# A minibinder against bacterial vitamin B12-dependent methionine synthase

The target was a sequence from bacterial vitamin B12-dependent methionine synthase, possibly a single domain of the enzyme.

Target sequence: MEQRIIENIPFKVDRGNLFETYHVEEGSDDSKRIDQLITEAEKIAKPKAIYKLSTIDEKTENTVIIDQTKFTSRVLRVNLDEVHRTFPFIVTCGIELEEWSLKIIDMMEQFWVDSIKEQAALQAYQTVQIELEDRYRLGMTSTMNPGSLEDWPMKEQVPLFSLFGDPKKLIGVTLTDSFLMVPIKSVSGIIFPTNSKFESCQLCPRKNCPGRRAPYDPELGESKYHFNHG

The starting design, an 85-residue minibinder: NVHLSPGERERYRRVLEEIFARFAAGFEEAQRIVDAGVERLKKTSLRLAQLLRAMAASDAISIHEALEQMSDDDLLAIYNAVQGR

Here is the predicted structure of the unmutated complex.
Amino acid sequence: MEQRIIENIPFKVDRGNLFETYHVEEGSDDSKRIDQLITEAEKIAKPKAIYKLSTIDEKTENTVIIDQTKFTSRVLRVNLDEVHRTFPFIVTCGIELEEWSLKIIDMMEQFWVDSIKEQAALQAYQTVQIELEDRYRLGMTSTMNPGSLEDWPMKEQVPLFSLFGDPKKLIGVTLTDSFLMVPIKSVSGIIFPTNSKFESCQLCPRKNCPGRRAPYDPELGESKYHFNHG
Amino acid sequence: NVHLSPGERERYRRVLEEIFARFAAGFEEAQRIVDAGVERLKKTSLRLAQLLRAMAASDAISIHEALEQMSDDDLLAIYNAVQGR
Repeated sequence: MEQRIIENIPFKVDRGNLFETYHVEEGSDDSKRIDQLITEAEKIAKPKAIYKLSTIDEKTENTVIIDQTKFTSRVLRVNLDEVHRTFPFIVTCGIELEEWSLKIIDMMEQFWVDSIKEQAALQAYQTVQIELEDRYRLGMTSTMNPGSLEDWPMKEQVPLFSLFGDPKKLIGVTLTDSFLMVPIKSVSGIIFPTNSKFESCQLCPRKNCPGRRAPYDPELGESKYHFNHG
Repeated sequence: NVHLSPGERERYRRVLEEIFARFAAGFEEAQRIVDAGVERLKKTSLRLAQLLRAMAASDAISIHEALEQMSDDDLLAIYNAVQGR
């Protein structure tokens, strides 16, 4: 299936989230500086996304072949058991915002702009979800990301990136030899329709996880995915 | 004006990164250590208290980069604050 590129993503910084995260007082010098950075970022940012419709070619015990590409993960395999259509994707804050942020020298401001870049990547992801619902009427979806679980490690980004033509040229995202995306505020994964929502946080025992989307379920790994015996 | 050897900087960075990793994982002891460090730093440097809090809210890559860029004085001050001096 042909890949689709989204380049006109509306981007608005969640000012309240920044103020809450960094304990910024309204009217302070910090608040004025953050507002200046928000204005600049919203003018410059071009978050981007690429995705495609891919069907599942084959399933084994711990692998799936999607669009002639092999992925190895027990959790992914089980979650795709009843799935016919998958939507691999890459989203990014965009090289424009990344290059702008490199000019920020102050360490505290670097944390603020990193959060702004993170919001841009998230809003690109949300735009993909909206487009998928509009085009395919998927209903409930789940998303899995290489690197979010030990069972599906960051090195699995290599086969994921191979599903697309040239992500560097198309949306400005590259994968390093250390399996990090550049810009680092990028997200890659597979969206798929499902009757029961999966959140990787359910398999993560962390209590204070920024961006946690679901409570940890200590029984899930054994009961559904059978990690101890394969 | 504090001067730390590369080995000293790496030791302090590793200790701090471990504390932040445990904070991100939700360990209550790490949360108490970071909170106490913030309160200690507020007495001497509001900027460093804010920076410690920002690192605790951040990912491992951003934390590593910040600790690598940090001056020796700031690194030692944050290290001492989380260690209880």

The site on the target combined a hydrophobic helical surface, formed by Tyr22, Met107, Met108 and Phe111, with polar residues such as His23, Asp30, Gln110, Asp114 and Lys185, and a loop running from Arg206 to Pro210. None of these binders was made or assayed; all structures and binding effects were computed. Each trial started from the best design so far, called the template, and was compared with it.

## Helix 3 and its surroundings

The first trial, R53K, replaced a helix 3 arginine that lay against the target's His23. The variant showed far poorer predicted binding and was dropped. It could not be placed reliably on the target. Lysine keeps the positive charge, so arginine's reach or its flat guanidinium group, which can stack on a histidine ring, probably mattered more than charge alone.

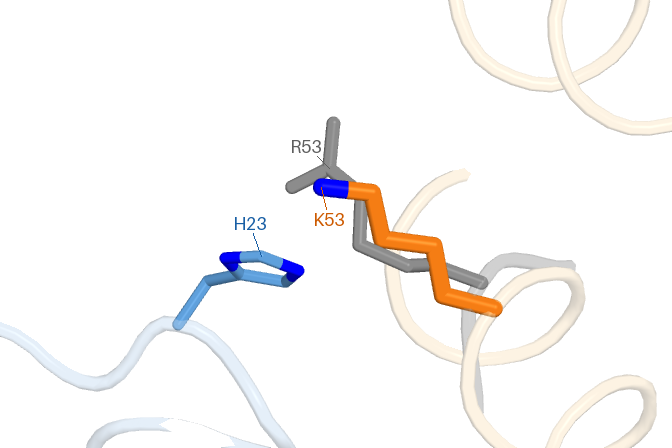
R53K beside target His23, with the old side chain in gray, the new one in orange and target residues in blue. In every panel, a dashed line is a polar contact in that particular model; the text goes by what most predictions agree on, which may be fewer bonds.

L51I changed a helix 3 leucine that rested on the target's Met107 and Phe111. Relative to the template, modelled binding improved, and the mutation was kept. Ile51 still met Met107 but no longer Phe111, so the contacts alone did not explain the gain. Its branched shape may simply have seated better.

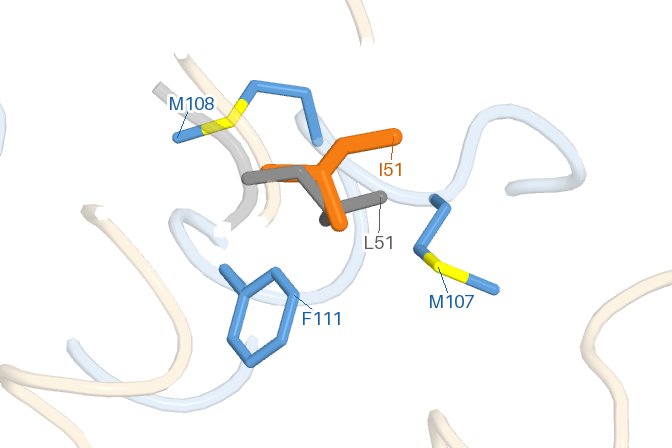
L51I with target Met107, Met108 and Phe111.

F23V/A57V altered the binder's Phe23, in helix 1 and without lasting target contact, and Ala57, in helix 3 and grazing the target's Thr21. In silico, the pair raised affinity greatly, and it became the template. Val23 stayed off the target and Val57 still only brushed Thr21, but the binder's Ala25 gained a backbone hydrogen bond with the target's Asn208. The helices may have settled differently, though neither mutation could be credited separately.

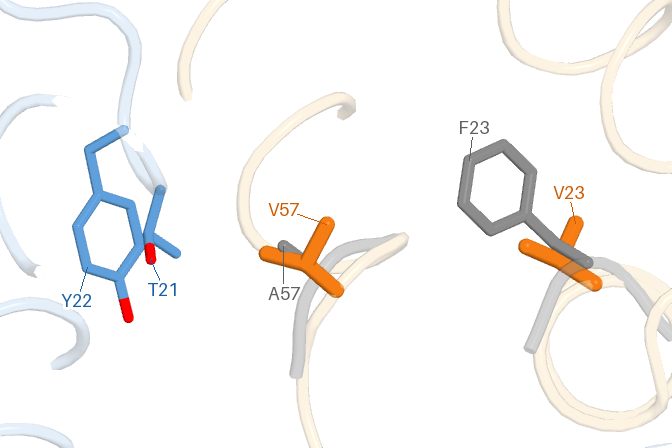
F23V/A57V with target Thr21 and Tyr22.

A54I/S62H replaced the helix 3 alanine nestled among the target's Tyr22, Met108 and Phe111, along with a helix 4 serine hydrogen-bonded to the target's Asp114. Bearing these mutations, the binder was predicted to bind far less strongly. No dependable complex emerged. Isoleucine plausibly overfilled the alanine's space, but the histidine could also have contributed.

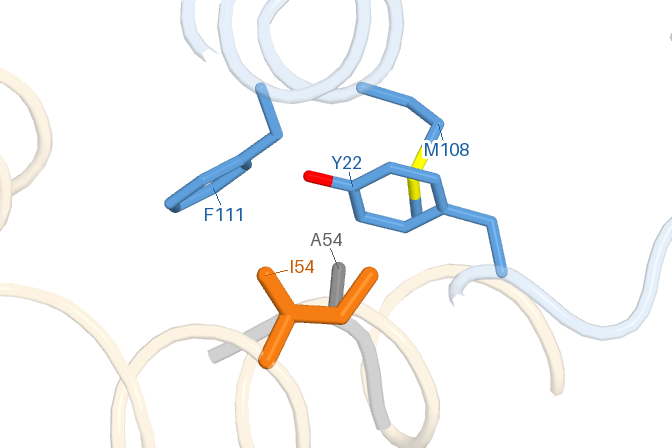
A54I among target Tyr22, Met108 and Phe111.

V57N put an amide in place of the valine that skimmed the target's Thr21. The variant showed much poorer computed binding. Asn57 held no contact, the binder's Ala25 lost its bond to the target's Asn208, and the binder's Arg47 lost both its salt bridge to the target's Asp30 and its packing against Met108. Such scattered losses suggested that a nonpolar residue at 57 helped position the binder as a whole.

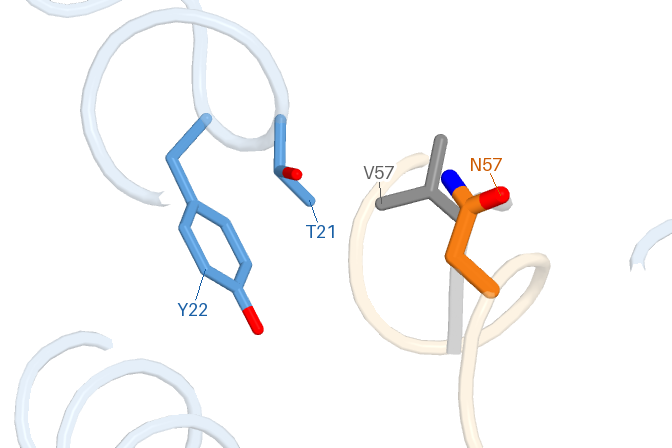
V57N near target Thr21 and Tyr22.

## Helices 3 and 4 over the hydrophobic surface

Q69W exchanged a helix 4 glutamine that leaned on the target's Met107 and hydrogen-bonded to its Gln110. Against the template, predicted binding deteriorated. Trp69 scarcely reached Met107 and made no bond to Gln110, and the link from binder Ala25 to target Asn208 disappeared. The slender glutamine apparently supplied both packing and a polar tip where a rigid indole could not.

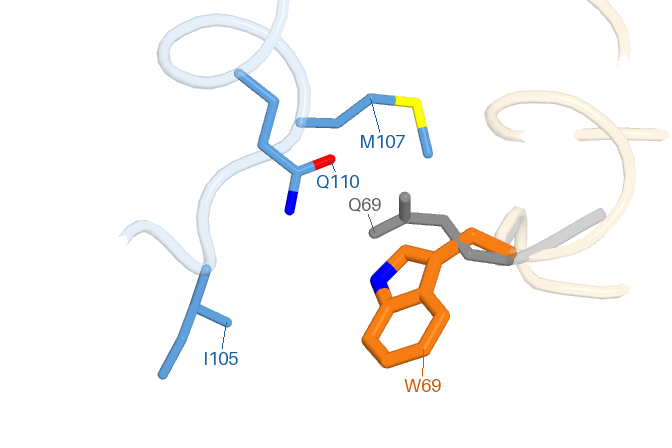
Q69W with target Ile105, Met107 and Gln110.

Q50D/A54I changed the helix 3 glutamine that hydrogen-bonded to the target's Asp30, and the alanine facing its Tyr22, Met108 and Phe111. By calculation, the pair lowered affinity sharply, and the binder had no well-defined position. An aspartate would be expected to repel Asp30, and isoleucine may have crowded the hydrophobic surface, but the trial did not separate these effects.

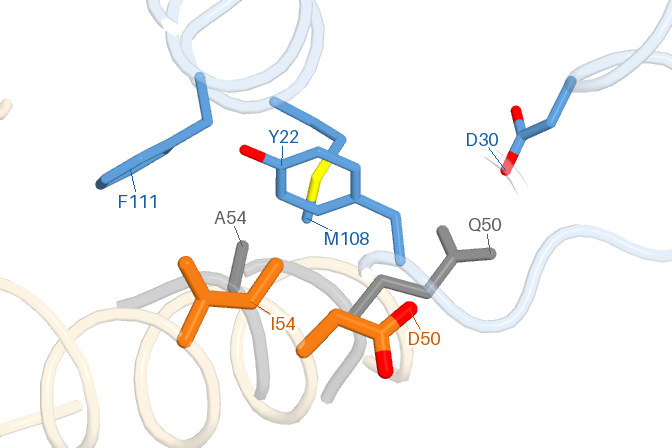
Q50D/A54I with target Tyr22, Asp30, Met108 and Phe111.

S62V removed the helix 4 hydroxyl that bonded to the target's Asp114. With this mutation, the binder was predicted to bind more strongly, and it became the template. Val62 now sat against the target's Phe111. Covering more of that aromatic ring was probably worth more than a hydrogen bond for which water could compete.

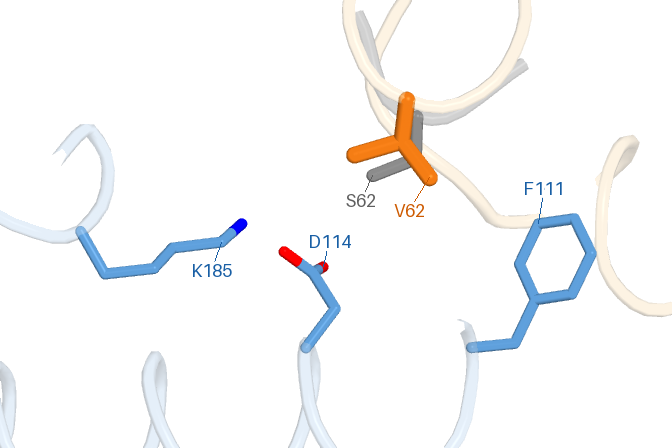
S62V with target Phe111, Asp114 and Lys185.

A54G/D59I took away the methyl group lodged against the target's Tyr22, Met108 and Phe111, and the loop aspartate that formed a salt bridge with its Lys185. The variant showed far poorer modelled binding. Gly54 made only glancing contact with Tyr22 and Phe111, Ile59 hardly met Lys185, and the binder's Arg47 came away from the target's Asp30 and Met108. A cavity, a more flexible helix and the missing charge pair were all plausible causes.

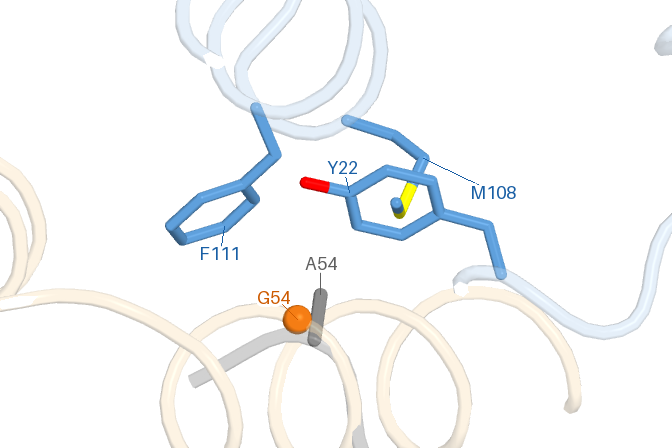
A54G with target Tyr22, Met108 and Phe111.

## Helix 1 and the edges of the interface

A25Y/M55D involved two regions. In helix 1, Ala25 touched the target's Arg206 and made backbone hydrogen bonds with its Lys207 and Asn208, while in helix 3, Met55 lay on the target's Phe111. Compared with the template, computed binding deteriorated severely, and no credible bound arrangement was found. Burying a carboxylate against Phe111 would likely be costly, though the tyrosine might also have obstructed the target loop.

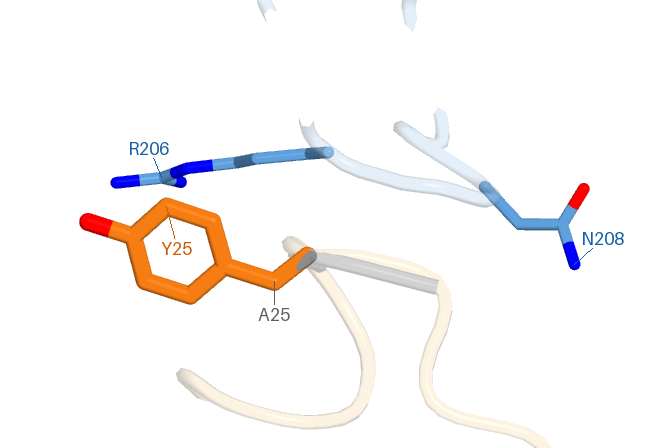
A25Y laid onto the template's pose, with target Arg206 and Asn208.

A25G trimmed that same alanine beside the target's Arg206, Lys207 and Asn208. In silico, affinity was about the same, and the template stayed as it was. Gly25 kept no persistent contact, while the binder's Val62 picked up packing against the target's Asp114. The contacts at position 25 therefore seemed to contribute little, unless that small gain offset their loss.

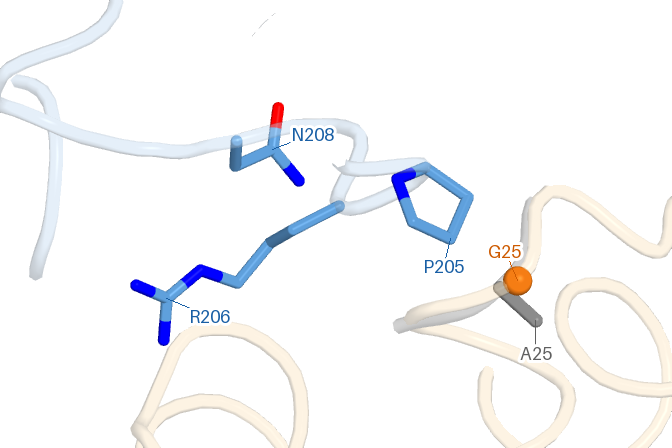
A25G with target Pro205, Arg206 and Asn208.

V57S placed a small hydroxyl side chain where valine had brushed the target's Thr21. Carrying serine, the binder was expected to bind far less strongly. Ser57 had no stable contact, and losing so light a touch hardly explained so large a drop. Together with V57N, the result pointed to a need for nonpolar character here, perhaps for the binder's own packing.

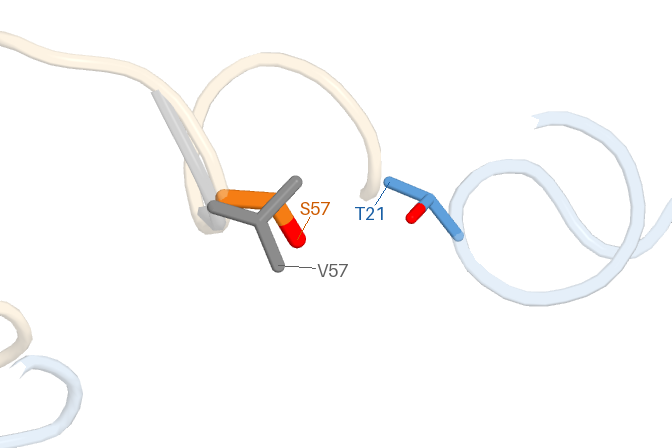
V57S beside target Thr21.

V62Y enlarged the helix 4 valine resting on the target's Phe111. The variant showed much poorer predicted binding. Tyr62 lay instead against the target's Asp114, Ile184 and Lys185, and the salt bridge from binder Arg47 to target Asp30 was lost. The ring was presumably too large for the spot beside Phe111, and its new contacts did not compensate.

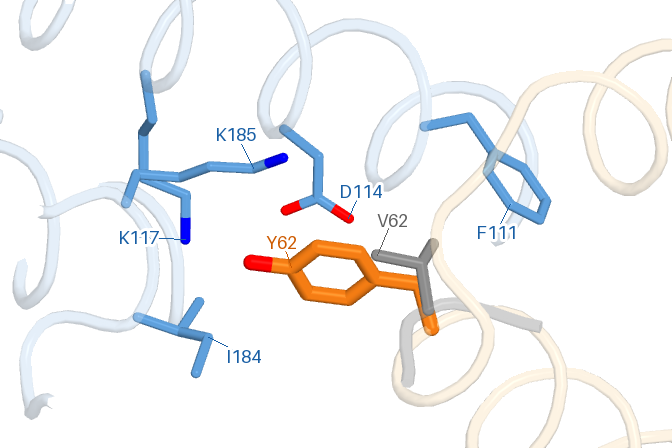
V62Y with target Phe111, Asp114, Lys117, Ile184 and Lys185.

## The alanines of helices 1 and 3

A25W/A54V added bulk both at the alanine next to the target's Arg206, Lys207 and Asn208 and at the one against its Tyr22, Met108 and Phe111. Relative to the template, modelled binding fell steeply, with no trustworthy placement of the binder. Even valine may have been too big at 54, although the tryptophan left that uncertain.

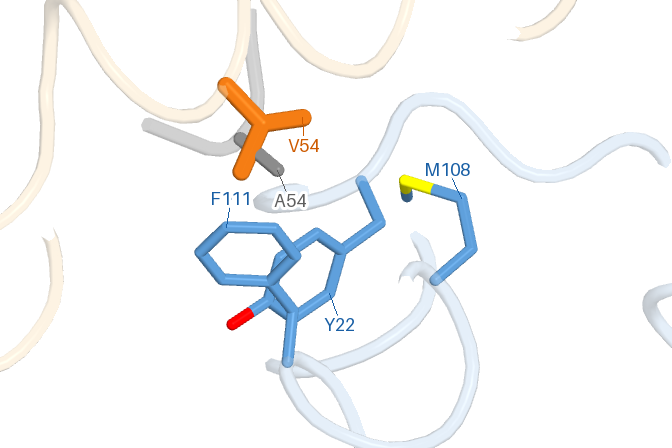
A54V with target Tyr22, Met108 and Phe111.

A24F replaced a helix 1 alanine in contact with the target's Pro210. Computed affinity was essentially unaltered, and the mutation was not carried forward. Phe24 lay against the target's Arg206 instead, while the binder's Asp59 came close to the like-charged target Asp114. These changes may have cancelled, or the position may simply have been tolerant.

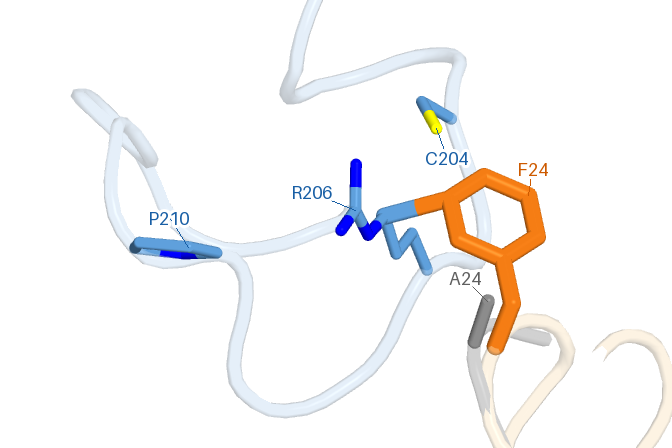
A24F with target Cys204, Arg206 and Pro210.

A54L changed only the alanine set among the target's Tyr22, Met108 and Phe111. Bearing leucine, the binder was predicted to bind far less strongly, and it took up no convincing position. This trial isolated position 54. Leucine is hydrophobic and at home in helices, so its size was the likely problem, in a space that seemed to fit just a methyl group.

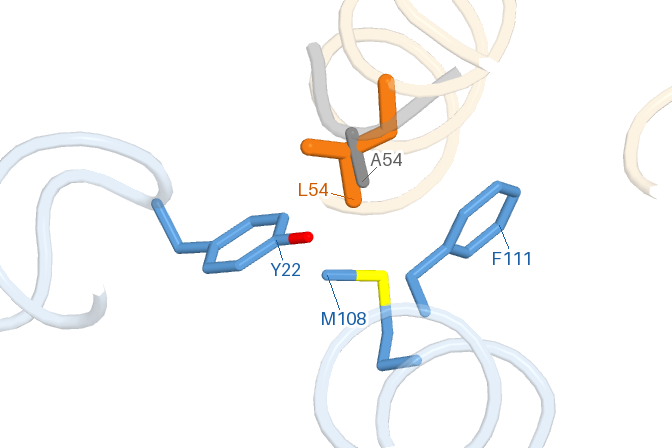
A54L among target Tyr22, Met108 and Phe111.

I51L/A54L combined that mutation with a return to leucine at 51, where isoleucine had met the target's Met107. The variant showed far poorer computed binding, again without a reliable complex. Restoring Leu51 one helical turn away apparently made no room for Leu54.

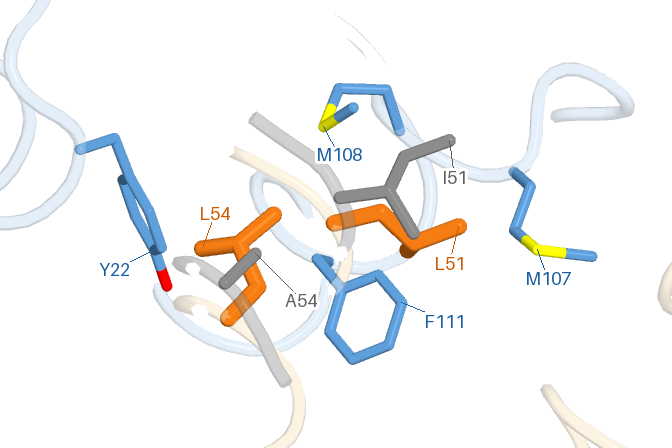
I51L/A54L with target Tyr22, Met107, Met108 and Phe111.

## The whole interface

The best design carried F23V/L51I/A57V/S62V and was predicted to bind far better than the start, with a confidently modelled interface.

Its sequence: NVHLSPGERERYRRVLEEIFARVAAGFEEAQRIVDAGVERLKKTSLRLAQILRAMAVSDAIVIHEALEQMSDDDLLAIYNAVQGR

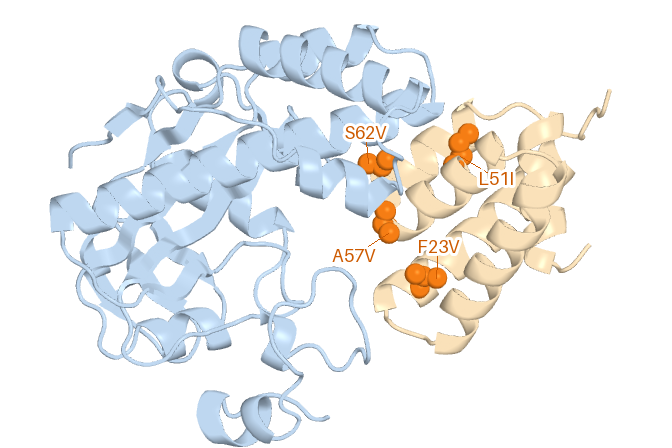
The final complex, with the target in pale blue, the binder in pale orange and side chains that differ from the start as orange spheres.

The predictions favored a close-fitting nonpolar face over the target's Tyr22, Met107, Met108 and Phe111. On the binder, that meant alanine at 54, isoleucine over leucine at 51, and compact valines at 62 and at the more peripheral 57. The binder's Met55, Ser58, Ala66 and Met70 completed this face, and Ile61 covered the target's Leu180 and Ile184, though none of these was varied alone.

Around that center, the predictions favored keeping the binder's Arg53 against target His23 and its Gln69 against target Gln110. The model also paired binder Arg47 and Gln50 with target Asp30, and binder Asp59 with target Lys185, although their separate worth was not established. Helix 1 appeared more forgiving, accepting phenylalanine at 24 or glycine at 25 without gain.

The changes most clearly disfavored were added bulk at 54, polar residues at 57, lysine at 53, and large aromatic rings at 62 or 69. Glycine at 54, aspartate at 50 or 55, isoleucine at 59 and aromatics at 25 were also suspect, but appeared only alongside other mutations.